The target was a SnoaL-like domain-containing protein from Lentilactobacillus.

Target sequence: MSEKEQTINQYFQLSDQASKSQAALHSIIELFADDAEIFGATGETCAGTKAITNFFTDFFNRNVKLKHLCHVFMADNHYKAEWAVSGQKKTGDLFALHGYDTYEFDSTNHIKYLKVTIAN

Starting minibinder sequence: DDDDDDDDEEVRALLRLFRRLARIMRRFVRSLIRRYANDPEKLERQLKILYEFAMDFFPDVFEKIRRRR

All structures and changes in binding described here were computed rather than measured.

## Design 1: S31R and F53V

Taken together, S31R and F53V appeared to disfavor predicted binding relative to the starting design, which remained the running best. In the binder's first helix, Ser31 had formed a hydrogen bond with target Glu82. In the second, Phe53 had covered a strand surface made of target Lys67, His68, Leu69, Ala84 and Val85. The variant could not be placed reliably on the target. Valine may have been too small for that surface, or arginine too long for the serine's niche.

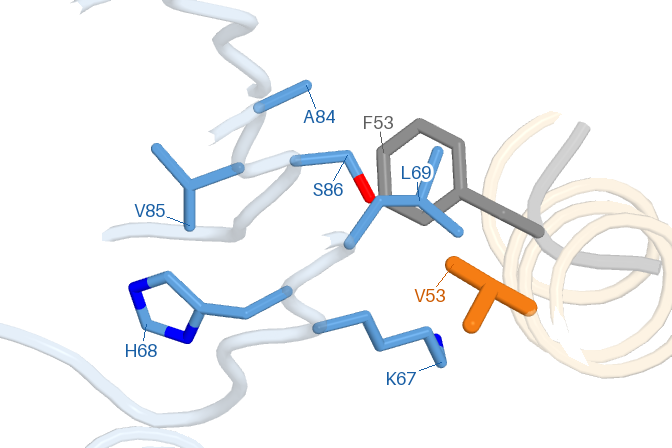
The F53V swap, old side chain in gray and new in orange, with target Lys67, His68, Leu69, Ala84, Val85 and Ser86 in blue. Dashes in these pictures mark polar contacts in a single prediction; the text counts only contacts that most of the models share.

## Design 2: F53M and D56E

With F53M and D56E on the binder, predicted binding was down against the running best. Again the modelled placement was uncertain. Methionine kept the hydrophobic character of Phe53 but lacked its flat, rigid face, while glutamate lengthened a second-helix side chain that had only grazed target Lys65 and Lys67. Losing the ring was a plausible cause, although the swaps were not separated.

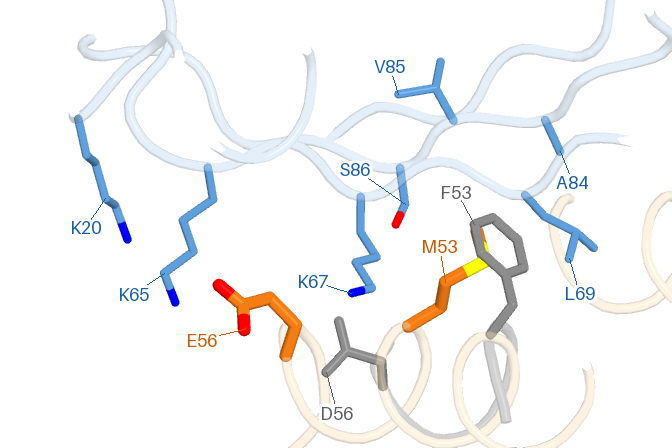
F53M and D56E, with target residues including Lys65, Lys67, Leu69, Ala84 and Val85.

## Design 3: L17I

Introducing L17I was predicted to leave binding essentially intact, and the running best was unchanged. Binder Leu17, in the first helix, had rested against target Leu94 and Phe95, whereas isoleucine reached only Leu94. This patch seemed to tolerate a differently branched hydrocarbon of the same size.

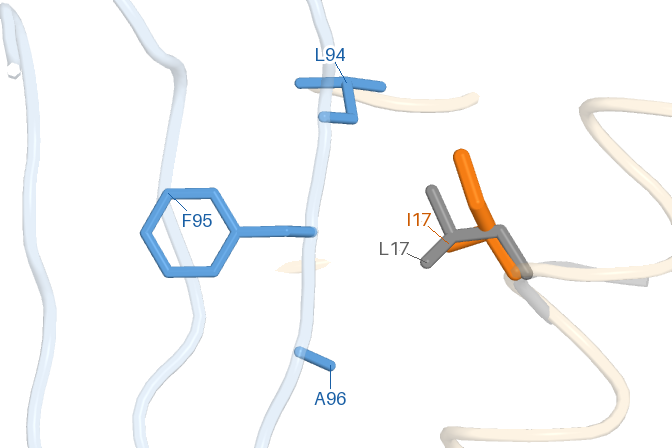
L17I beside target Leu94, Phe95 and Ala96.

## Design 4: I24T

The I24T variant was expected to bind more weakly than the running best and was set aside. Binder Ile24, further along the first helix, had lain across target Ala96, Leu97 and His98. With threonine there, no dependable model of the complex emerged. Both residues branch at the beta carbon, so the likely costs were lost hydrocarbon bulk and a hydroxyl in a position suited to nonpolar contact.

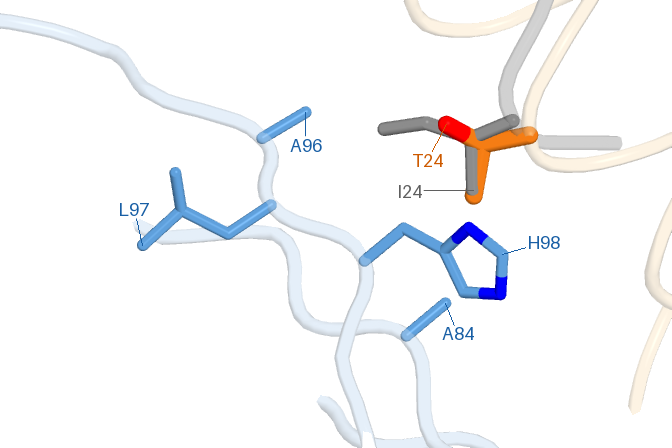
I24T with target Ala84, Ala96, Leu97 and His98.

## Design 5: L32Q

The binder was changed by L32Q, with no net effect on predicted binding. First-helix Leu32 had leaned on target His71, which the more polar glutamine merely brushed. That contact apparently contributed little, and the running best kept its leucine.

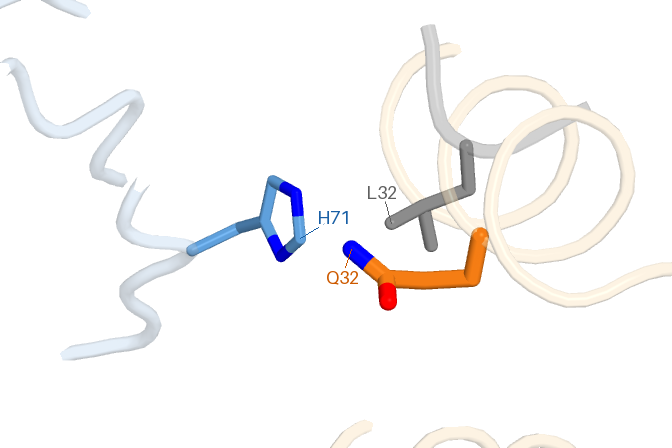
L32Q next to target His71.

## Design 6: R35H

Taken on its own, R35H appeared to favor predicted binding, and this design became the running best. Near the end of the binder's first helix, histidine met target His71 and Phe73, just as arginine had. A compact ring may have suited these aromatic neighbors better than a long, charged chain. A backbone hydrogen bond also appeared between binder Asp56 and target Lys65, far from the swap, so the gain need not have been local.

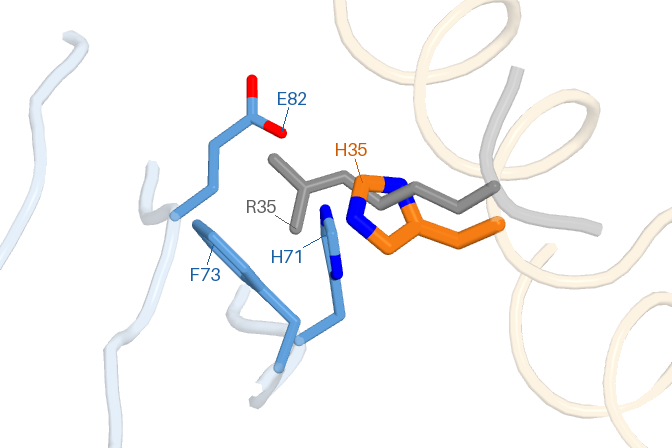
R35H with target His71, Phe73 and Glu82.

## Design 7: L50N

With L50N on the binder, computed binding was flat against the running best, and the swap was not kept. Asparagine preserved the contact that second-helix Leu50 had made with target Leu69, and binder Tyr36 came to touch target His71. Despite facing a leucine, position 50 evidently did not require a hydrophobic side chain.

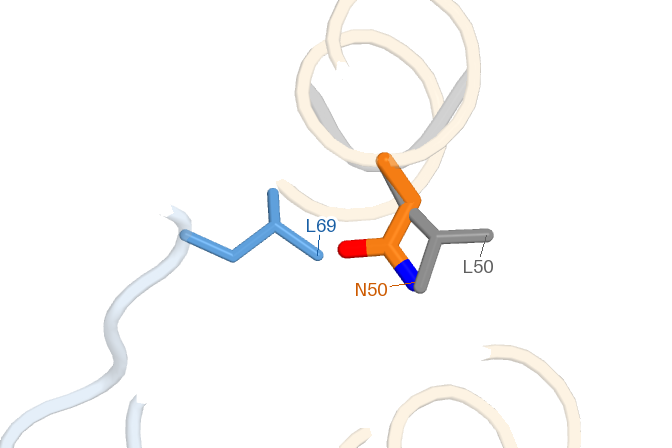
L50N opposite target Leu69.

## Design 8: L17R, L50I and D60S

Introducing L17R, L50I and D60S was predicted to lower binding sharply, leaving the running best in place. Binder Leu17 had touched target Leu94, Phe95 and Ala96, and Leu50 had met target Leu69. Second-helix Asp60 had lain against target Leu94 and Lys65, forming a salt bridge with the lysine.

The variant's position on the target was too uncertain to give new contacts. Placing a charge at a hydrophobic patch and removing a salt bridge were both plausible costs, but no single swap could be blamed.

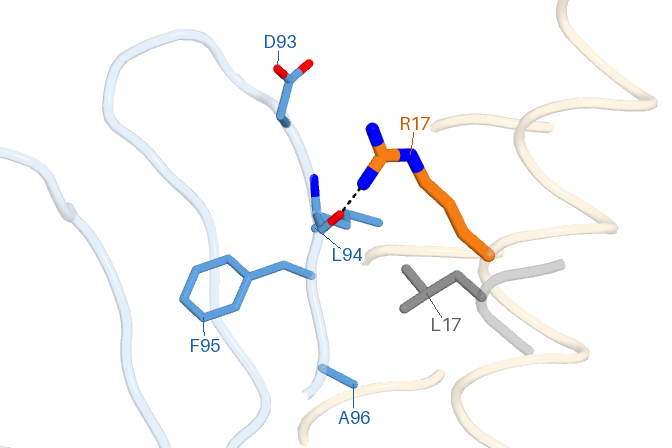
L17R with target Asp93, Leu94, Phe95 and Ala96.

## Design 9: L17A and D56E

The variant with L17A and D56E was expected to bind far more weakly than the running best and was dropped. Alanine at binder position 17 made no lasting contact, giving up target Leu94, Phe95 and Ala96. Binder Glu56 still touched target Lys67, but lacked the aspartate's salt bridge to it and the backbone hydrogen bond with target Lys65. Binder Phe28 also parted from target His98. Too little reach at one position and too much at the other could each have contributed.

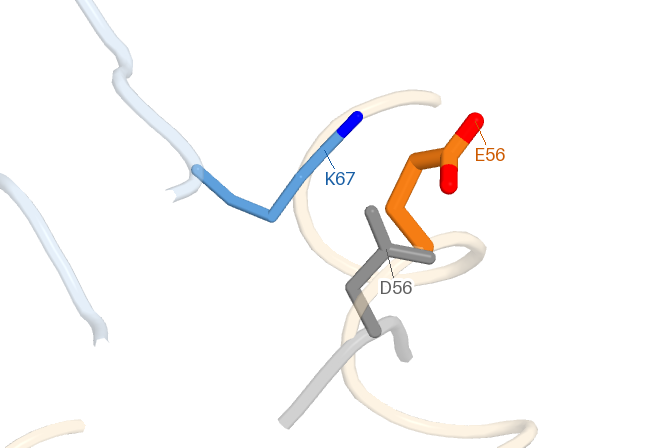
D56E beside target Lys67.

## Design 10: I24L and L50F

The binder was changed by I24L and L50F, and the predicted result was impairment, so neither was retained. Binder Leu24 kept the contacts with target Ala96, Leu97 and His98 and added Ala84, while binder Phe50 still met target Leu69. The contacts therefore did not explain the decline. Altered branching or extra bulk may have worsened the fit even as the surfaces continued to touch.

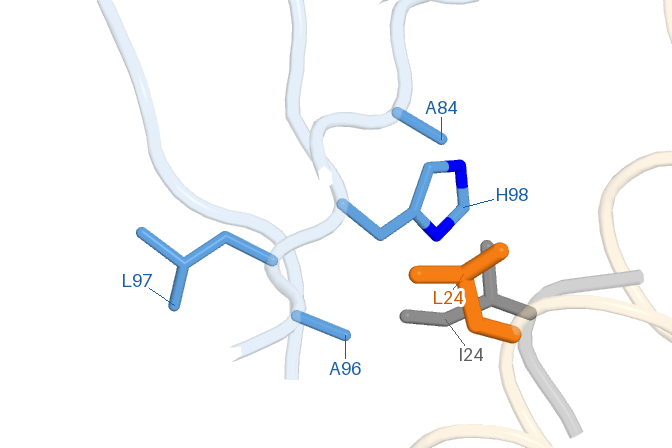
I24L with target Ala84, Ala96, Leu97 and His98.

## Design 11: P59A

Taken on its own, P59A appeared to favor computed binding, and it joined R35H in the running best. Neither residue at this second-helix position made persistent contact with the target. Elsewhere, binder Ser31 gained contact with target His71 and binder Val61 with target Leu94, while the backbone hydrogen bond between binder Asp56 and target Lys65 disappeared. Proline lacks the amide hydrogen needed for regular helical bonding, so alanine may have helped indirectly by letting the helix settle.

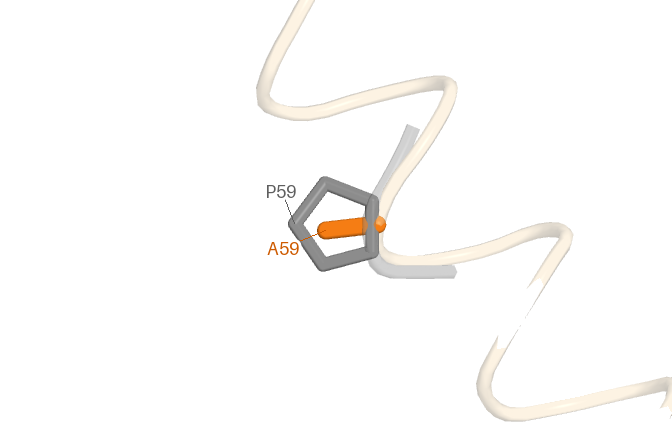
P59A, with no target residue near enough to be drawn.

## Design 12: K64Q

With K64Q on the binder, predicted binding was level with the running best, which kept its lysine. Late in the second helix, glutamine reproduced the lysine's hydrogen bond to the backbone of target Gly92 and its contact with target Leu94. Binder Tyr36 gained contact with target His71, while the recently acquired contacts of binder Ser31 and Val61 lapsed. A long hydrogen-bond donor seemed sufficient here, charged or not.

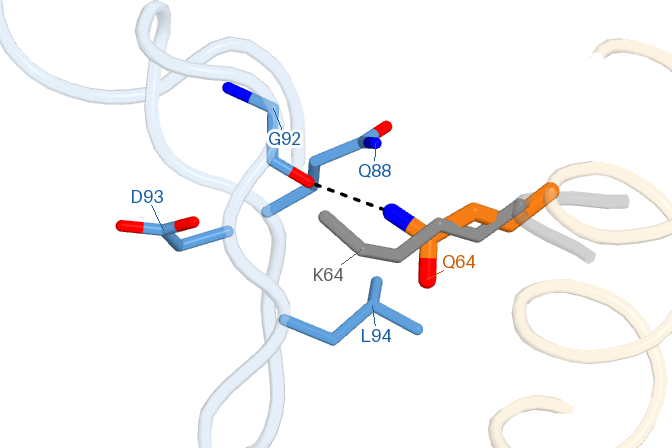
K64Q with target Gln88, Gly92, Asp93 and Leu94.

## Design 13: D60A and K64Q

Introducing D60A with K64Q was predicted to lower binding, and the pair was discarded. Binder Gln64 again kept the lysine's contacts, but Ala60 lost target Lys65 and only skimmed target Leu94. The salt bridge from binder Asp56 to target Lys65 also vanished, as did contact between binder Phe53 and target His68. Since K64Q alone had been neutral in the same background, the comparison pointed to D60A, probably through lost charge pairing with that target lysine.

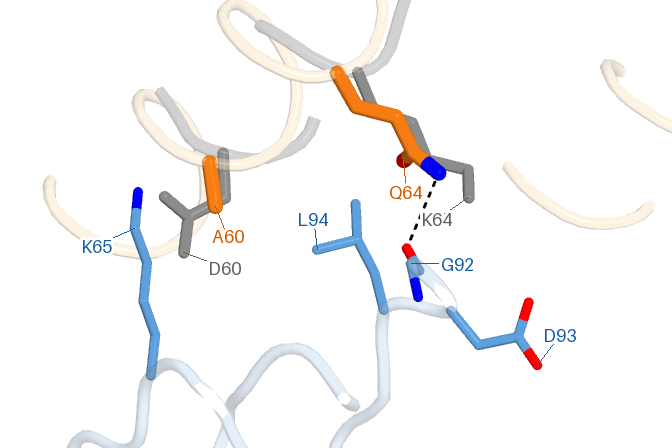
K64Q and D60A with target Lys65, Gly92, Asp93 and Leu94.

## Design 14: D6E, L17V and L50V

The variant with D6E, L17V and L50V was expected to bind more strongly than the running best and replaced it. Binder position 6, in the acidic opening stretch, stayed clear of the target. Binder Val17 retained target Leu94 and Phe95, and Val50 retained target Leu69. Binder Leu21 regained contact with target Ala96, while Ser31 left target His71. Smaller hydrophobic side chains may have let the helices seat more closely, but no swap could be credited individually.

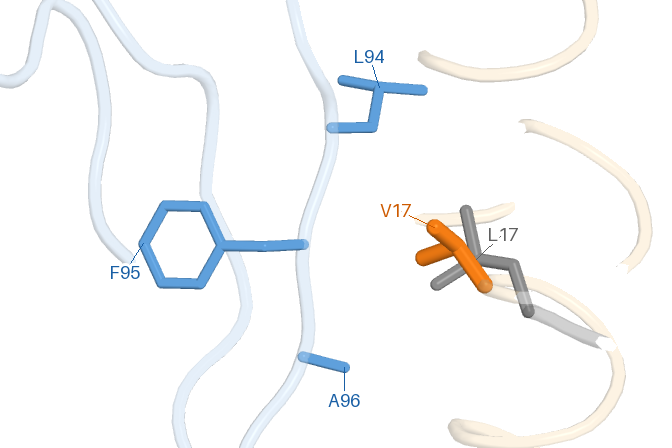
L17V with target Leu94, Phe95 and Ala96.

## Design 15: R20K and L21Q

The binder was changed by R20K and L21Q, and the predicted result was enhancement, so both entered the running best. In the first helix, Lys20 kept the arginine's hydrogen bond to the backbone of target Ala96 and also lay against that residue. Binder Gln21 preserved the leucine's contact with Ala96 and added a hydrogen bond to the backbone of target Val85. Satisfying a strand backbone group without surrendering nonpolar contact was a plausible benefit, though the swaps were tested only together.

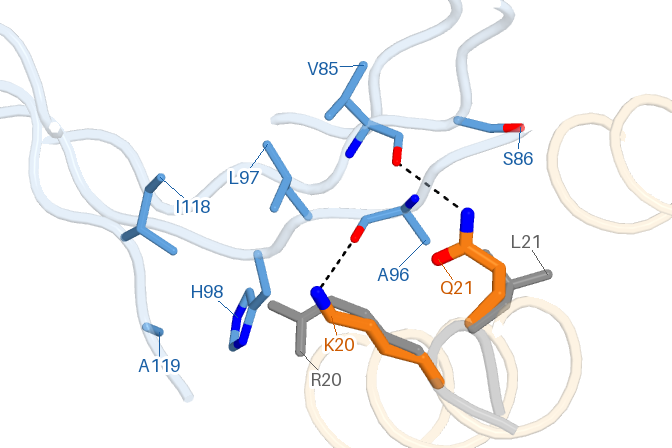
R20K and L21Q, with target residues including Val85, Ser86, Ala96, Leu97 and His98.

## Design 16: F18H, D56E and D60A

Taken together, F18H, D56E and D60A appeared to disfavor predicted binding and were not adopted. First-helix position 18 had no stable target contact before or after. Both binder aspartates had formed salt bridges with target Lys65, whereas Glu56 instead touched target Lys67 and Ala60 kept only target Leu94. Binder Gln21 lost its hydrogen bond to target Val85, and binder Phe53 lost target His68.

Binder Leu14 and Phe57 newly reached target Leu94, and binder Glu52 formed a salt bridge with target Lys67, but these gains apparently did not compensate. Abandoning Lys65 was a likely cost, consistent with design 13.

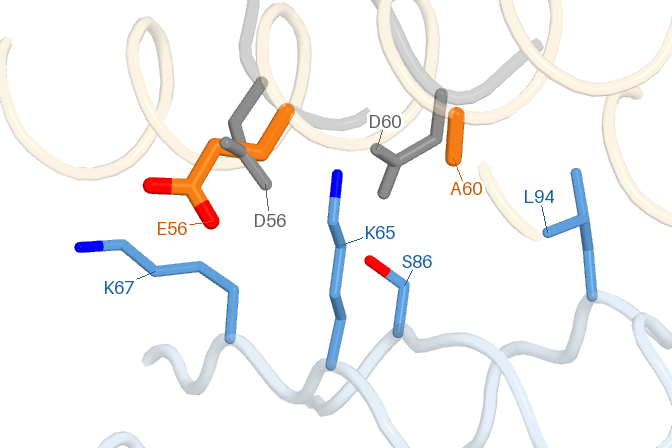
D60A and D56E with target Lys65, Lys67, Ser86 and Leu94.

## What the predictions favored

The overall best was design 15, carrying D6E, L17V, R20K, L21Q, R35H, L50V and P59A. Its interface was modelled with confidence, and its predicted binding was far better than that of the starting design.

Final minibinder sequence: DDDDDEDDEEVRALLRVFRKQARIMRRFVRSLIRHYANDPEKLERQLKIVYEFAMDFFADVFEKIRRRR

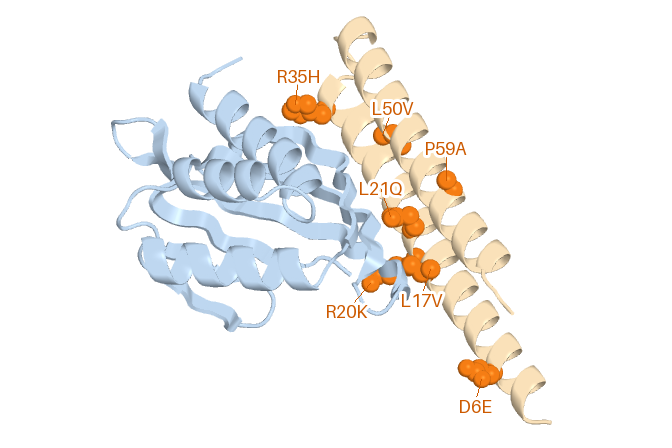
The whole final complex, target in pale blue and binder in pale orange, with side chains that differ from the start as orange spheres.

The predictions favored two helices presenting hydrophobic side chains to the target's strands. Binder Phe53 covered target Lys67 to Leu69 and Ala84 to Ser86. Binder Phe28, which was never swapped, covered target Leu69 to His71, Glu82 and Trp83. Isoleucine was preferred at binder position 24, over target Ala96 to His98, and a branched hydrocarbon at position 17, over target Leu94 and Phe95.

Polar contacts complemented this core. Binder Asp56 and Asp60 paired with target Lys65, and binder Ser31 hydrogen-bonded to target Glu82. Long donors at binder positions 20, 21, 27 and 64 reached the target backbone at Ala96, Val85, Asn120 and Gly92, respectively. Binder positions 32 and 50 tolerated polar amides. Histidine at 35 and alanine at 59 each improved predicted binding, although neither was among the final design's main contacts.

The clearest changes to avoid were threonine at binder position 24 and removal of the acid at 60. Replacing Phe53, lengthening Asp56, or placing arginine or alanine at 17 also accompanied weaker predicted binding, but only ever alongside other swaps, so those cautions were less certain.